The starting design was a 68-residue minibinder that laid two helices against its target, a Roadblock/LC7 domain protein from unclassified Methanomassiliicoccales.

Target sequence: MQDVAKLNNVVVKLSKMDSVVNVYASSRAGVFALGAAPKMTDRAMISAITSMMLGAAEQIGREMGDELNHVTLHLNDSCMVILGVGNKHLIGMVLDRSADPDKVAKEAISIIAQA

Starting binder sequence: MTVEQLETLIAAYKGQLAISEEILKALPKSGKSYESGMVQKENAEEAIAINKVLLERARREKAEKEGQ

Structure prediction before any mutation:
């Protein structure tokens, strides 16, 4: 059950990608695990909210007979990518406004798969 | 987190749990959709349990401060 070291390695690799500002991991039950939450945020609250967002988005995928790839939030000054890691965890990523979130998500999924 | 924030989170997770339960009733009990839905249900149950523990702690701390 814990391959906390693998999760940490993934977070470290993702944090080194161009245009990635912050990376954190949480449980799908909304508990912060490791990494760097978005600046000026309560990491416990962000972990809970992103857990809910991911679960709701995954349910939409199931309703459509499809499988969620990732969630993208386009904010005025930044962008977030949220994606699941196995059955128990998620990763949240804050990106520069100039980033291509679909490209970042694709590379993140590849990094997670190799871990 | 405050008592109000925790109460809000618990209510939200209970809503997600209720939705998960309704959808699972409509699915065959095998297959990827059912398994994925069961995982979502279990994670919502865990979130409720964790936040209930945190809520009890927050209520106790609030009562101690108000009793000073």

The binder's first helix ran along the target's helical surface from M45, past A48 and M52, to Q59. Its second helix met the target's R62 and the loops carrying R28, A29, V31, N87 and K88. All structures and outcomes here came from a structural model, so they are plausible predictions that no experiment has checked. Each round made substitutions in the best design so far, called the parent, and was judged against it.

## Round 1: positions 5 and 16

The binder's first helix received Q to D at position 5 and Q to F at position 16. Q5 had rested on the target's M45, while Q16 lay against M52 and hydrogen-bonded to its backbone.

Predicted binding was essentially unchanged, and the parent stayed. D5 still met M45, and F16 settled on the target's G55 and A56. Hydrogen bonds from binder positions 16, 36 and 40 were lost, so the new nonpolar contact may only have offset what was given up.

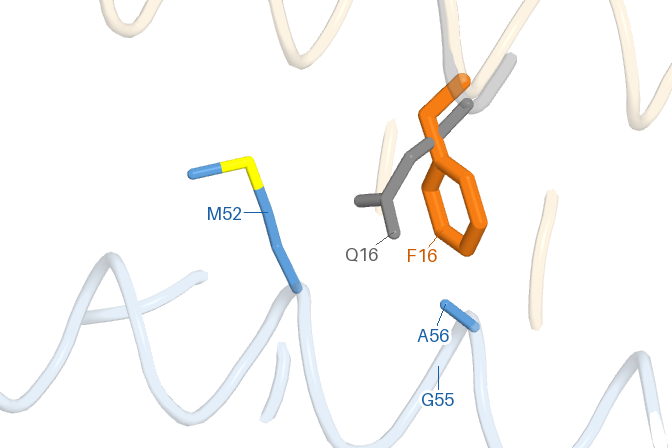
Q to F at position 16 is shown near the target's M52, G55 and A56, with the old side chain gray, the new one orange and target residues blue. Only one of the repeated predictions is pictured each time, with dashes for its possible hydrogen bonds; the description keeps to bonds found in a majority of the models.

## Round 2: positions 5 and 9

Next came Q to F at position 5 and L to V at position 9. Both original binder residues touched the target's M45, and L9 also covered A48 and M52.

The variant was predicted to bind worse and was dropped. The model could not place it reliably. Valine is shorter than leucine and less suited to a helix, so it may have left this nonpolar patch poorly covered, though F5 could also have been responsible.

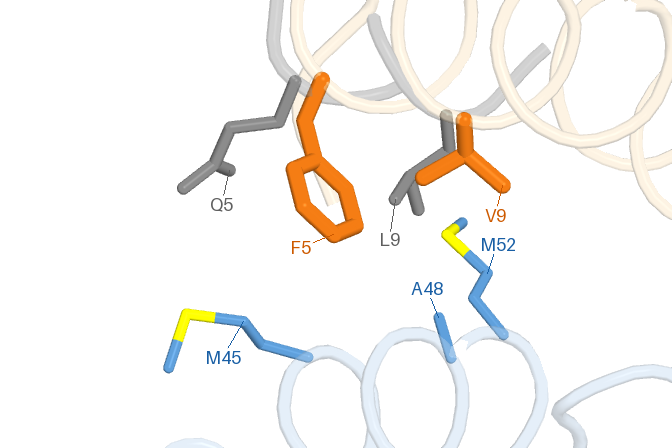
L to V at position 9 and Q to F at position 5 appear with the target's M45, A48 and M52.

## Round 3: positions 13 and 16

This round combined Y to I at position 13 with Q to Y at position 16. The binder's Y13 had hydrogen-bonded to the target's S51 and A48 backbone while leaning on M52. Q16 also held M52, through packing and a backbone hydrogen bond.

The result was a predicted loss, with no dependable binding arrangement, and the parent was kept. Isoleucine cannot make tyrosine's hydrogen bonds. Since an aromatic ring at position 16 had been tolerated in round 1, losing Y13 was the likelier cause.

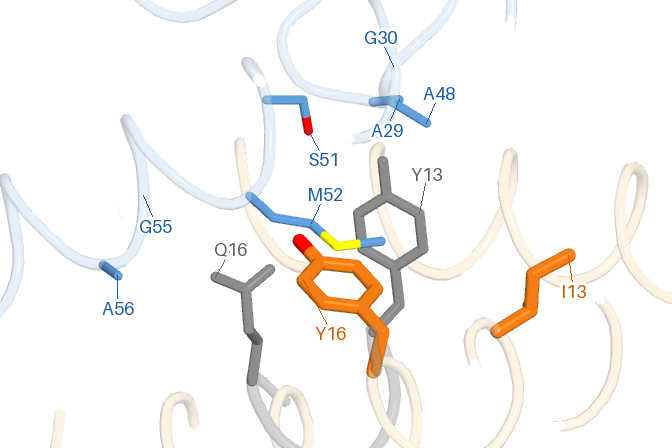
Y to I at position 13 and Q to Y at position 16 are overlaid on the parent's pose, near target residues including A48, S51 and M52.

## Round 4: positions 1 and 50

The substitutions were M to I at position 1 and I to M at position 50. The binder's M1 had lain on the target's A44 and M45, and its I50 on V31.

By the model, this design was less likely to bind, and it was set aside. Its position on the target was uncertain. Both residues stayed hydrophobic, which suggested that shape mattered at one site or both.

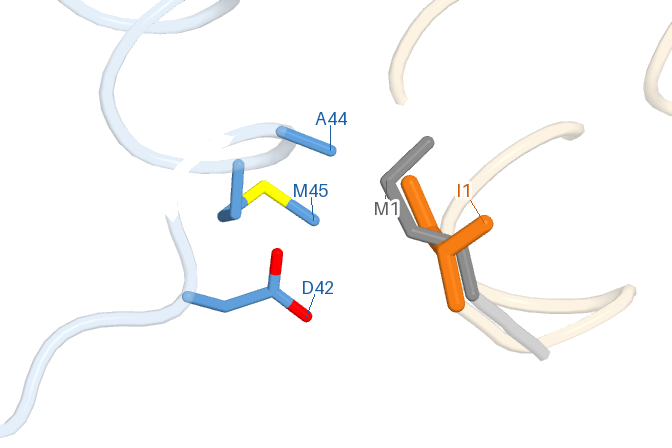
M to I at position 1 is drawn beside the target's D42, A44 and M45.

## Round 5: positions 9 and 36

Here L to Y at position 9 accompanied S to K at position 36. The binder's L9 had spanned the target's M45, A48 and M52, and S36 had hydrogen-bonded to R62.

The model saw no real difference in binding, so the parent remained. Y9 kept A48 and M52, but M45 lost contact with binder positions 1, 5 and 9. K36 merely grazed the target's R62, E67 and N87. Both positions apparently had room for these larger side chains.

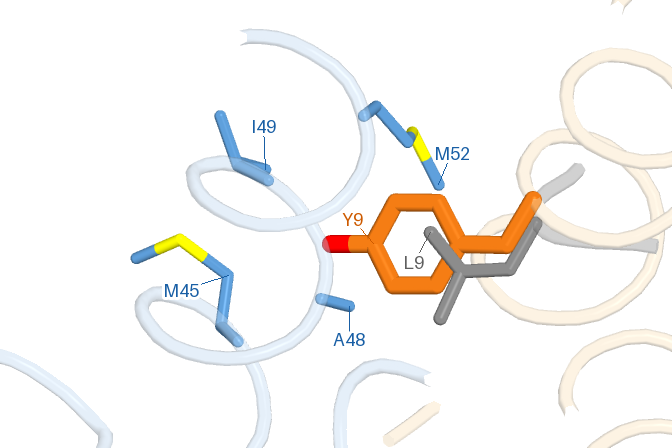
L to Y at position 9 is seen against the target's M45, A48, I49 and M52.

## Round 6: positions 19 and 23

Further along the binder's first helix came I to M at position 19 and I to S at position 23. I19 had no lasting contact with the target, whereas I23 pressed against Q59 and E63.

This pair was predicted to boost binding, and the variant became the parent. S23 formed a hydrogen bond to the target's Q59, while M19 made no consistent contact. A small hydroxyl side chain probably suited these polar neighbors better than isoleucine, although an indirect contribution from M19 could not be excluded.

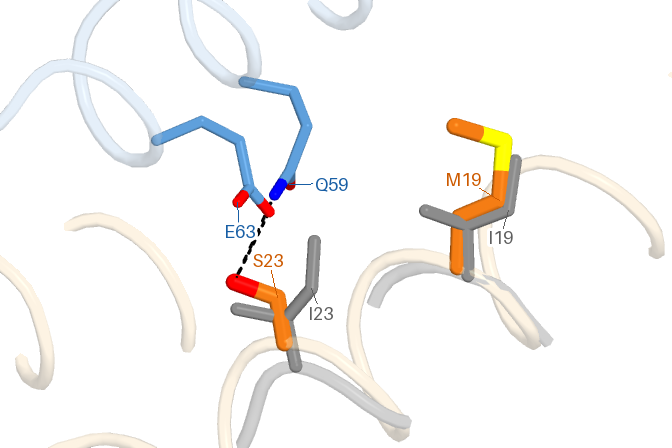
I to S at position 23 and I to M at position 19 are shown with the target's Q59 and E63.

## Round 7: positions 12 and 39

The binder took A to F at position 12 and V to Y at position 39. A12 had sat against the target's M52, and V39 against N87.

A large predicted loss followed, and neither substitution was kept. No trustworthy complex emerged. Both changes put aromatic rings where small side chains already reached the target, so crowding at either site was a reasonable explanation.

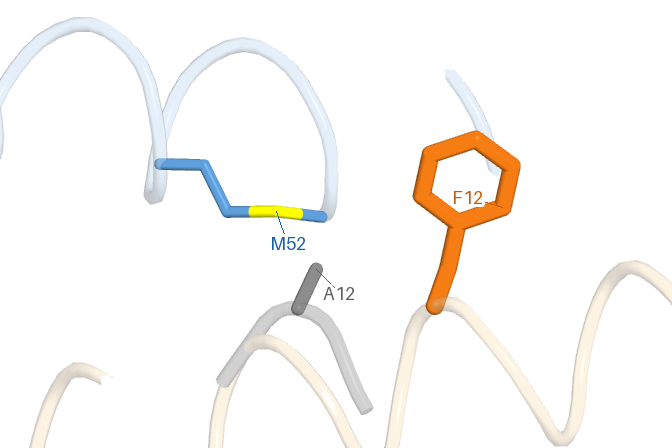
A to F at position 12 is superimposed on the parent's pose beside the target's M52.

## Round 8: positions 36 and 50

The binder's second helix received S to L at position 36 and I to P at position 50. S36 had both hydrogen-bonded to and rested against the target's R62, and I50 had covered V31.

The variant was predicted to bind far worse and was discarded. The model found no convincing placement for it. Proline lacks the backbone hydrogen that a helix needs and may have distorted this one, while leucine could not replace serine's hydrogen bond.

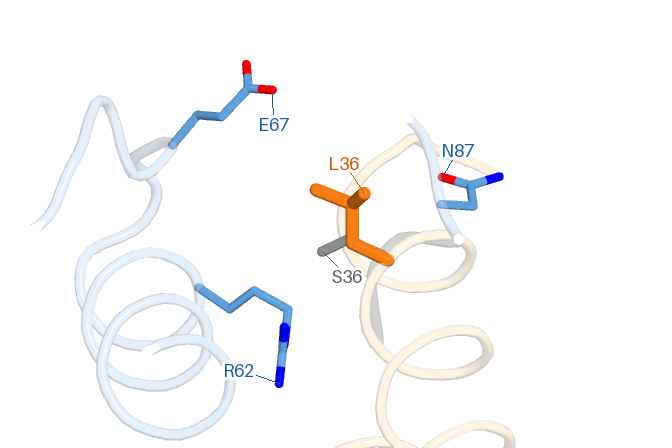
S to L at position 36 appears among the target's R62, E67 and N87.

## Round 9: positions 33 and 56

This round paired S to Q at position 33 with E to A at position 56. The binder's S33 had only brushed the target's R62, and its E56 had no regular partner on the target.

The new design was more likely to bind, by the model, and replaced the parent. Q33 lay against the target's R62 and G65, suggesting that glutamine's length bridged a gap that serine could not. The binder's A56 stayed clear of the target, but may have helped by favoring helix formation.

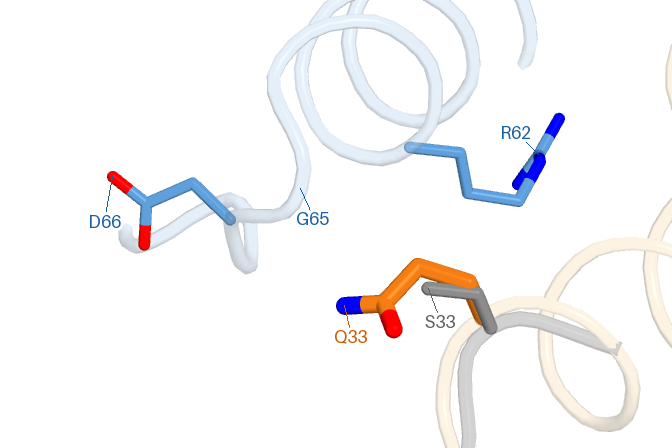
S to Q at position 33 is drawn with the target's R62, G65 and D66.

## Round 10: positions 9 and 43

The changes were L to D at position 9 and N to Q at position 43. The binder's L9 had covered the target's M45, A48 and M52. N43 had leaned on R28 and hydrogen-bonded to the backbone of N87.

Together they were predicted to diminish binding sharply, leaving the parent in place. The variant had no well-defined position on the target. Burying aspartate's charge against methionines would be costly, and the longer glutamine may have overshot the backbone that asparagine reached.

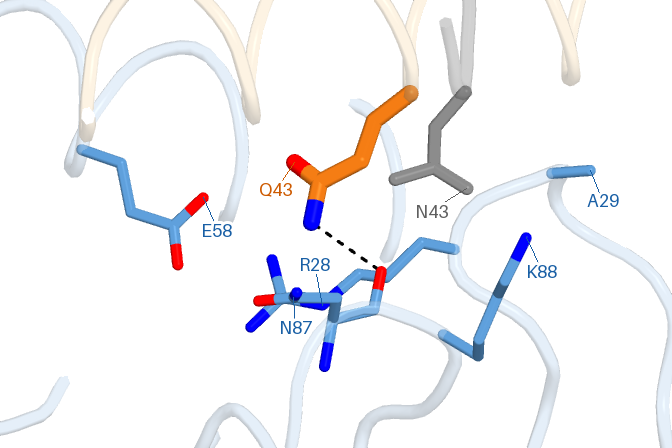
N to Q at position 43 is shown near the target's R28, A29, E58, N87 and K88.

## Round 11: positions 19 and 36

M to G at position 19 came with S to Y at position 36. In the parent, the binder's M19 lightly touched the target's Q59, and S36 held R62 by a hydrogen bond and packing.

Predicted binding fell steeply, and the variant was abandoned. G19 still skimmed Q59, but Y36 found no stable partner. The binder's K32 lost a salt bridge to the target's E67, and Q33 left G65, although N43 gained a hydrogen bond to K88. The rigid ring may have disturbed this region in a way that flexible lysine had not, and glycine may have loosened the first helix.

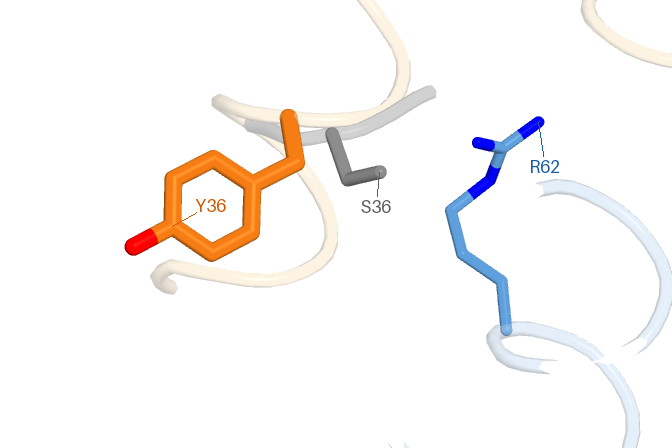
S to Y at position 36 is seen beside the target's R62.

## Round 12: positions 16 and 43

The binder received Q to N at position 16 and N to R at position 43. Q16 and N43 had hydrogen-bonded to the target's backbone at M52 and N87, respectively, and had packed against M52 and R28.

The model judged this design much less likely to bind and could not settle on a pose, so the parent stood. Asparagine may have been too short at position 16. Arginine at position 43 brought bulk and positive charge toward the target's R28 and K88, which probably repelled it.

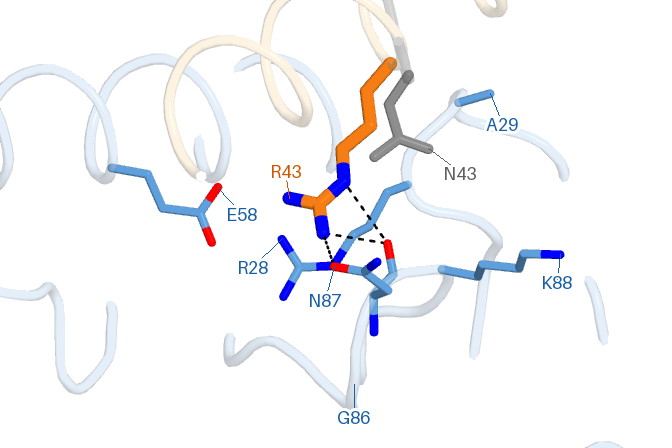
N to R at position 43 appears among target residues including R28, E58, N87 and K88.

## Round 13: positions 9 and 42

L to F at position 9 was joined by E to D at position 42. The binder's L9 had rested on the target's M45, A48 and M52, while E42 made no sustained target contact.

This was a predicted gain, and both substitutions were carried forward. F9 kept the same partners, and D42 remained off the interface. The binder's M1 lost its packing on M45, as did Q16 on M52. Phenylalanine plausibly covered the patch more fully than leucine, without tyrosine's polar hydroxyl, but its effect was not separated from that of D42.

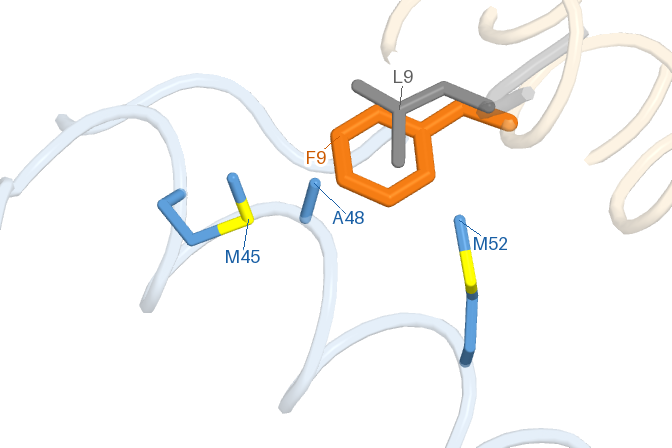
L to F at position 9 is drawn against the target's M45, A48 and M52.

## Round 14: positions 37 and 57

The binder's second helix took G to A at position 37 and R to Q at position 57. G37 had just grazed the target's R62, and R57 had no persistent contact with the target.

The variant was predicted to bind better and became the parent. A37 and Q57 added no contacts, though the binder's M19 now rested on the target's Q59. The contacts explained little here, but replacing glycine with alanine may have steadied the helix.

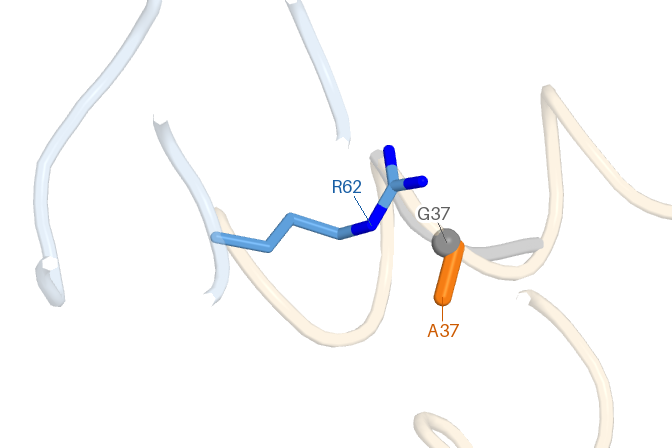
G to A at position 37 is shown next to the target's R62.

## Round 15: positions 36 and 46

The substitutions were S to D at position 36 and E to D at position 46. The binder's S36 had engaged the target's R62, while E46 lay on A29 and formed a salt bridge with K88.

The pair was predicted to diminish binding and was not retained. D36 lost the hydrogen bond to R62 and sat near the target's E67, where like charges probably repelled. The shorter D46 kept the salt bridge but no longer reached A29, and the binder's V39 lost contact with R28.

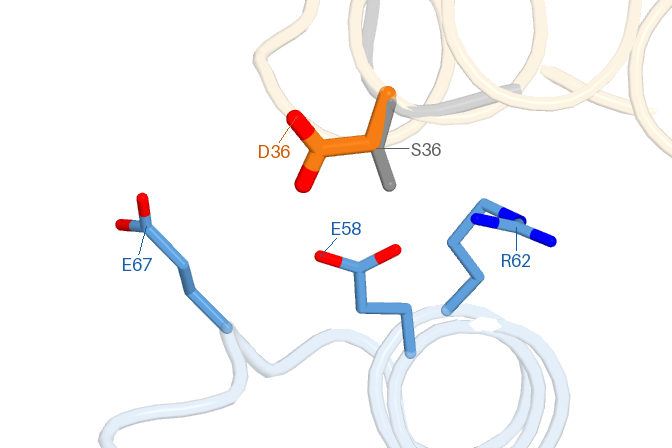
S to D at position 36 is seen with the target's E58, R62 and E67.

## Round 16: positions 46 and 47

This round made E to A at position 46 and A to Q at position 47. Both binder residues had rested on the target's A29, with E46 also pairing with K88.

A large predicted loss left the parent unchanged. The model gave no reliable arrangement for the complex. Alanine could not form the salt bridge, and glutamine may have been too large for the close approach to A29.

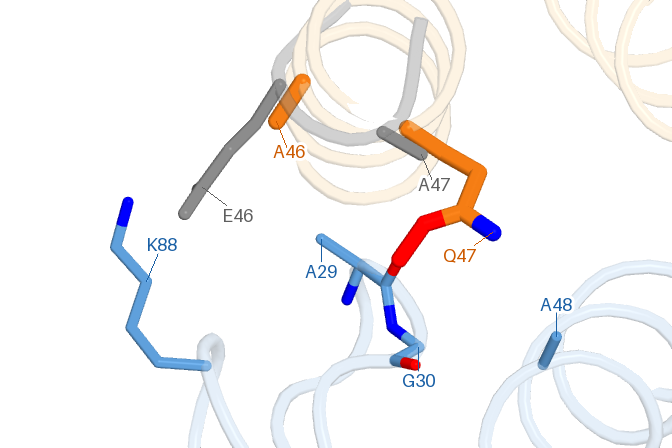
A to Q at position 47 and E to A at position 46 appear with the target's A29, G30, A48 and K88.

## The resulting design

The best design overall came from round 14 and combined the substitutions of rounds 6, 9, 13 and 14. It was predicted to bind far better than the starting design, with a confidently modelled interface.

Final binder sequence: MTVEQLETFIAAYKGQLAMSEESLKALPKSGKQYESAMVQKDNAEEAIAINKVLLAQARREKAEKEGQ

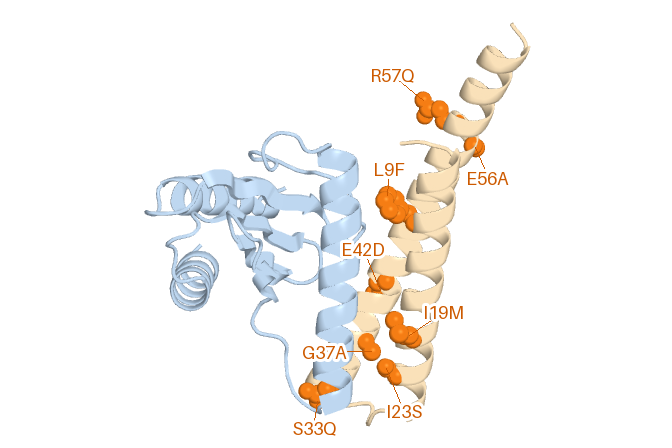
The final complex shows the target in pale blue and the binder in pale orange, with orange spheres marking side chains that differ from the start.

## What the predictions favored

Substitutions always came in pairs, so preferences at individual positions remained inferences. On the binder's first helix, the predictions favored a large nonpolar side chain, F9, over the target's M45, A48 and M52. Beside it they favored a small A12 and a Y13 able to hydrogen-bond to the target's S51 and A48 backbone. The binder's Q16 reached the M52 backbone, although phenylalanine was tolerated there, and a small polar S23 suited the target's Q59.

On the second helix, the binder's Q33, S36 and Q40 surrounded the target's R62 with neutral polar groups, and helix-friendly alanine was favored at position 37. The target's loops were met by a compact V39, an N43 bonded to the N87 backbone, and an E46 long enough to reach both A29 and K88. A small A47 and a hydrophobic I50 completed that edge against the target's A29 and V31.

The predictions argued against a short or charged side chain at binder position 9, loss of Y13, added bulk at positions 12, 39, 43 and 47, and leucine, tyrosine or aspartate at position 36. They also disfavored removing the acid at position 46 and introducing glycine or proline into the helices.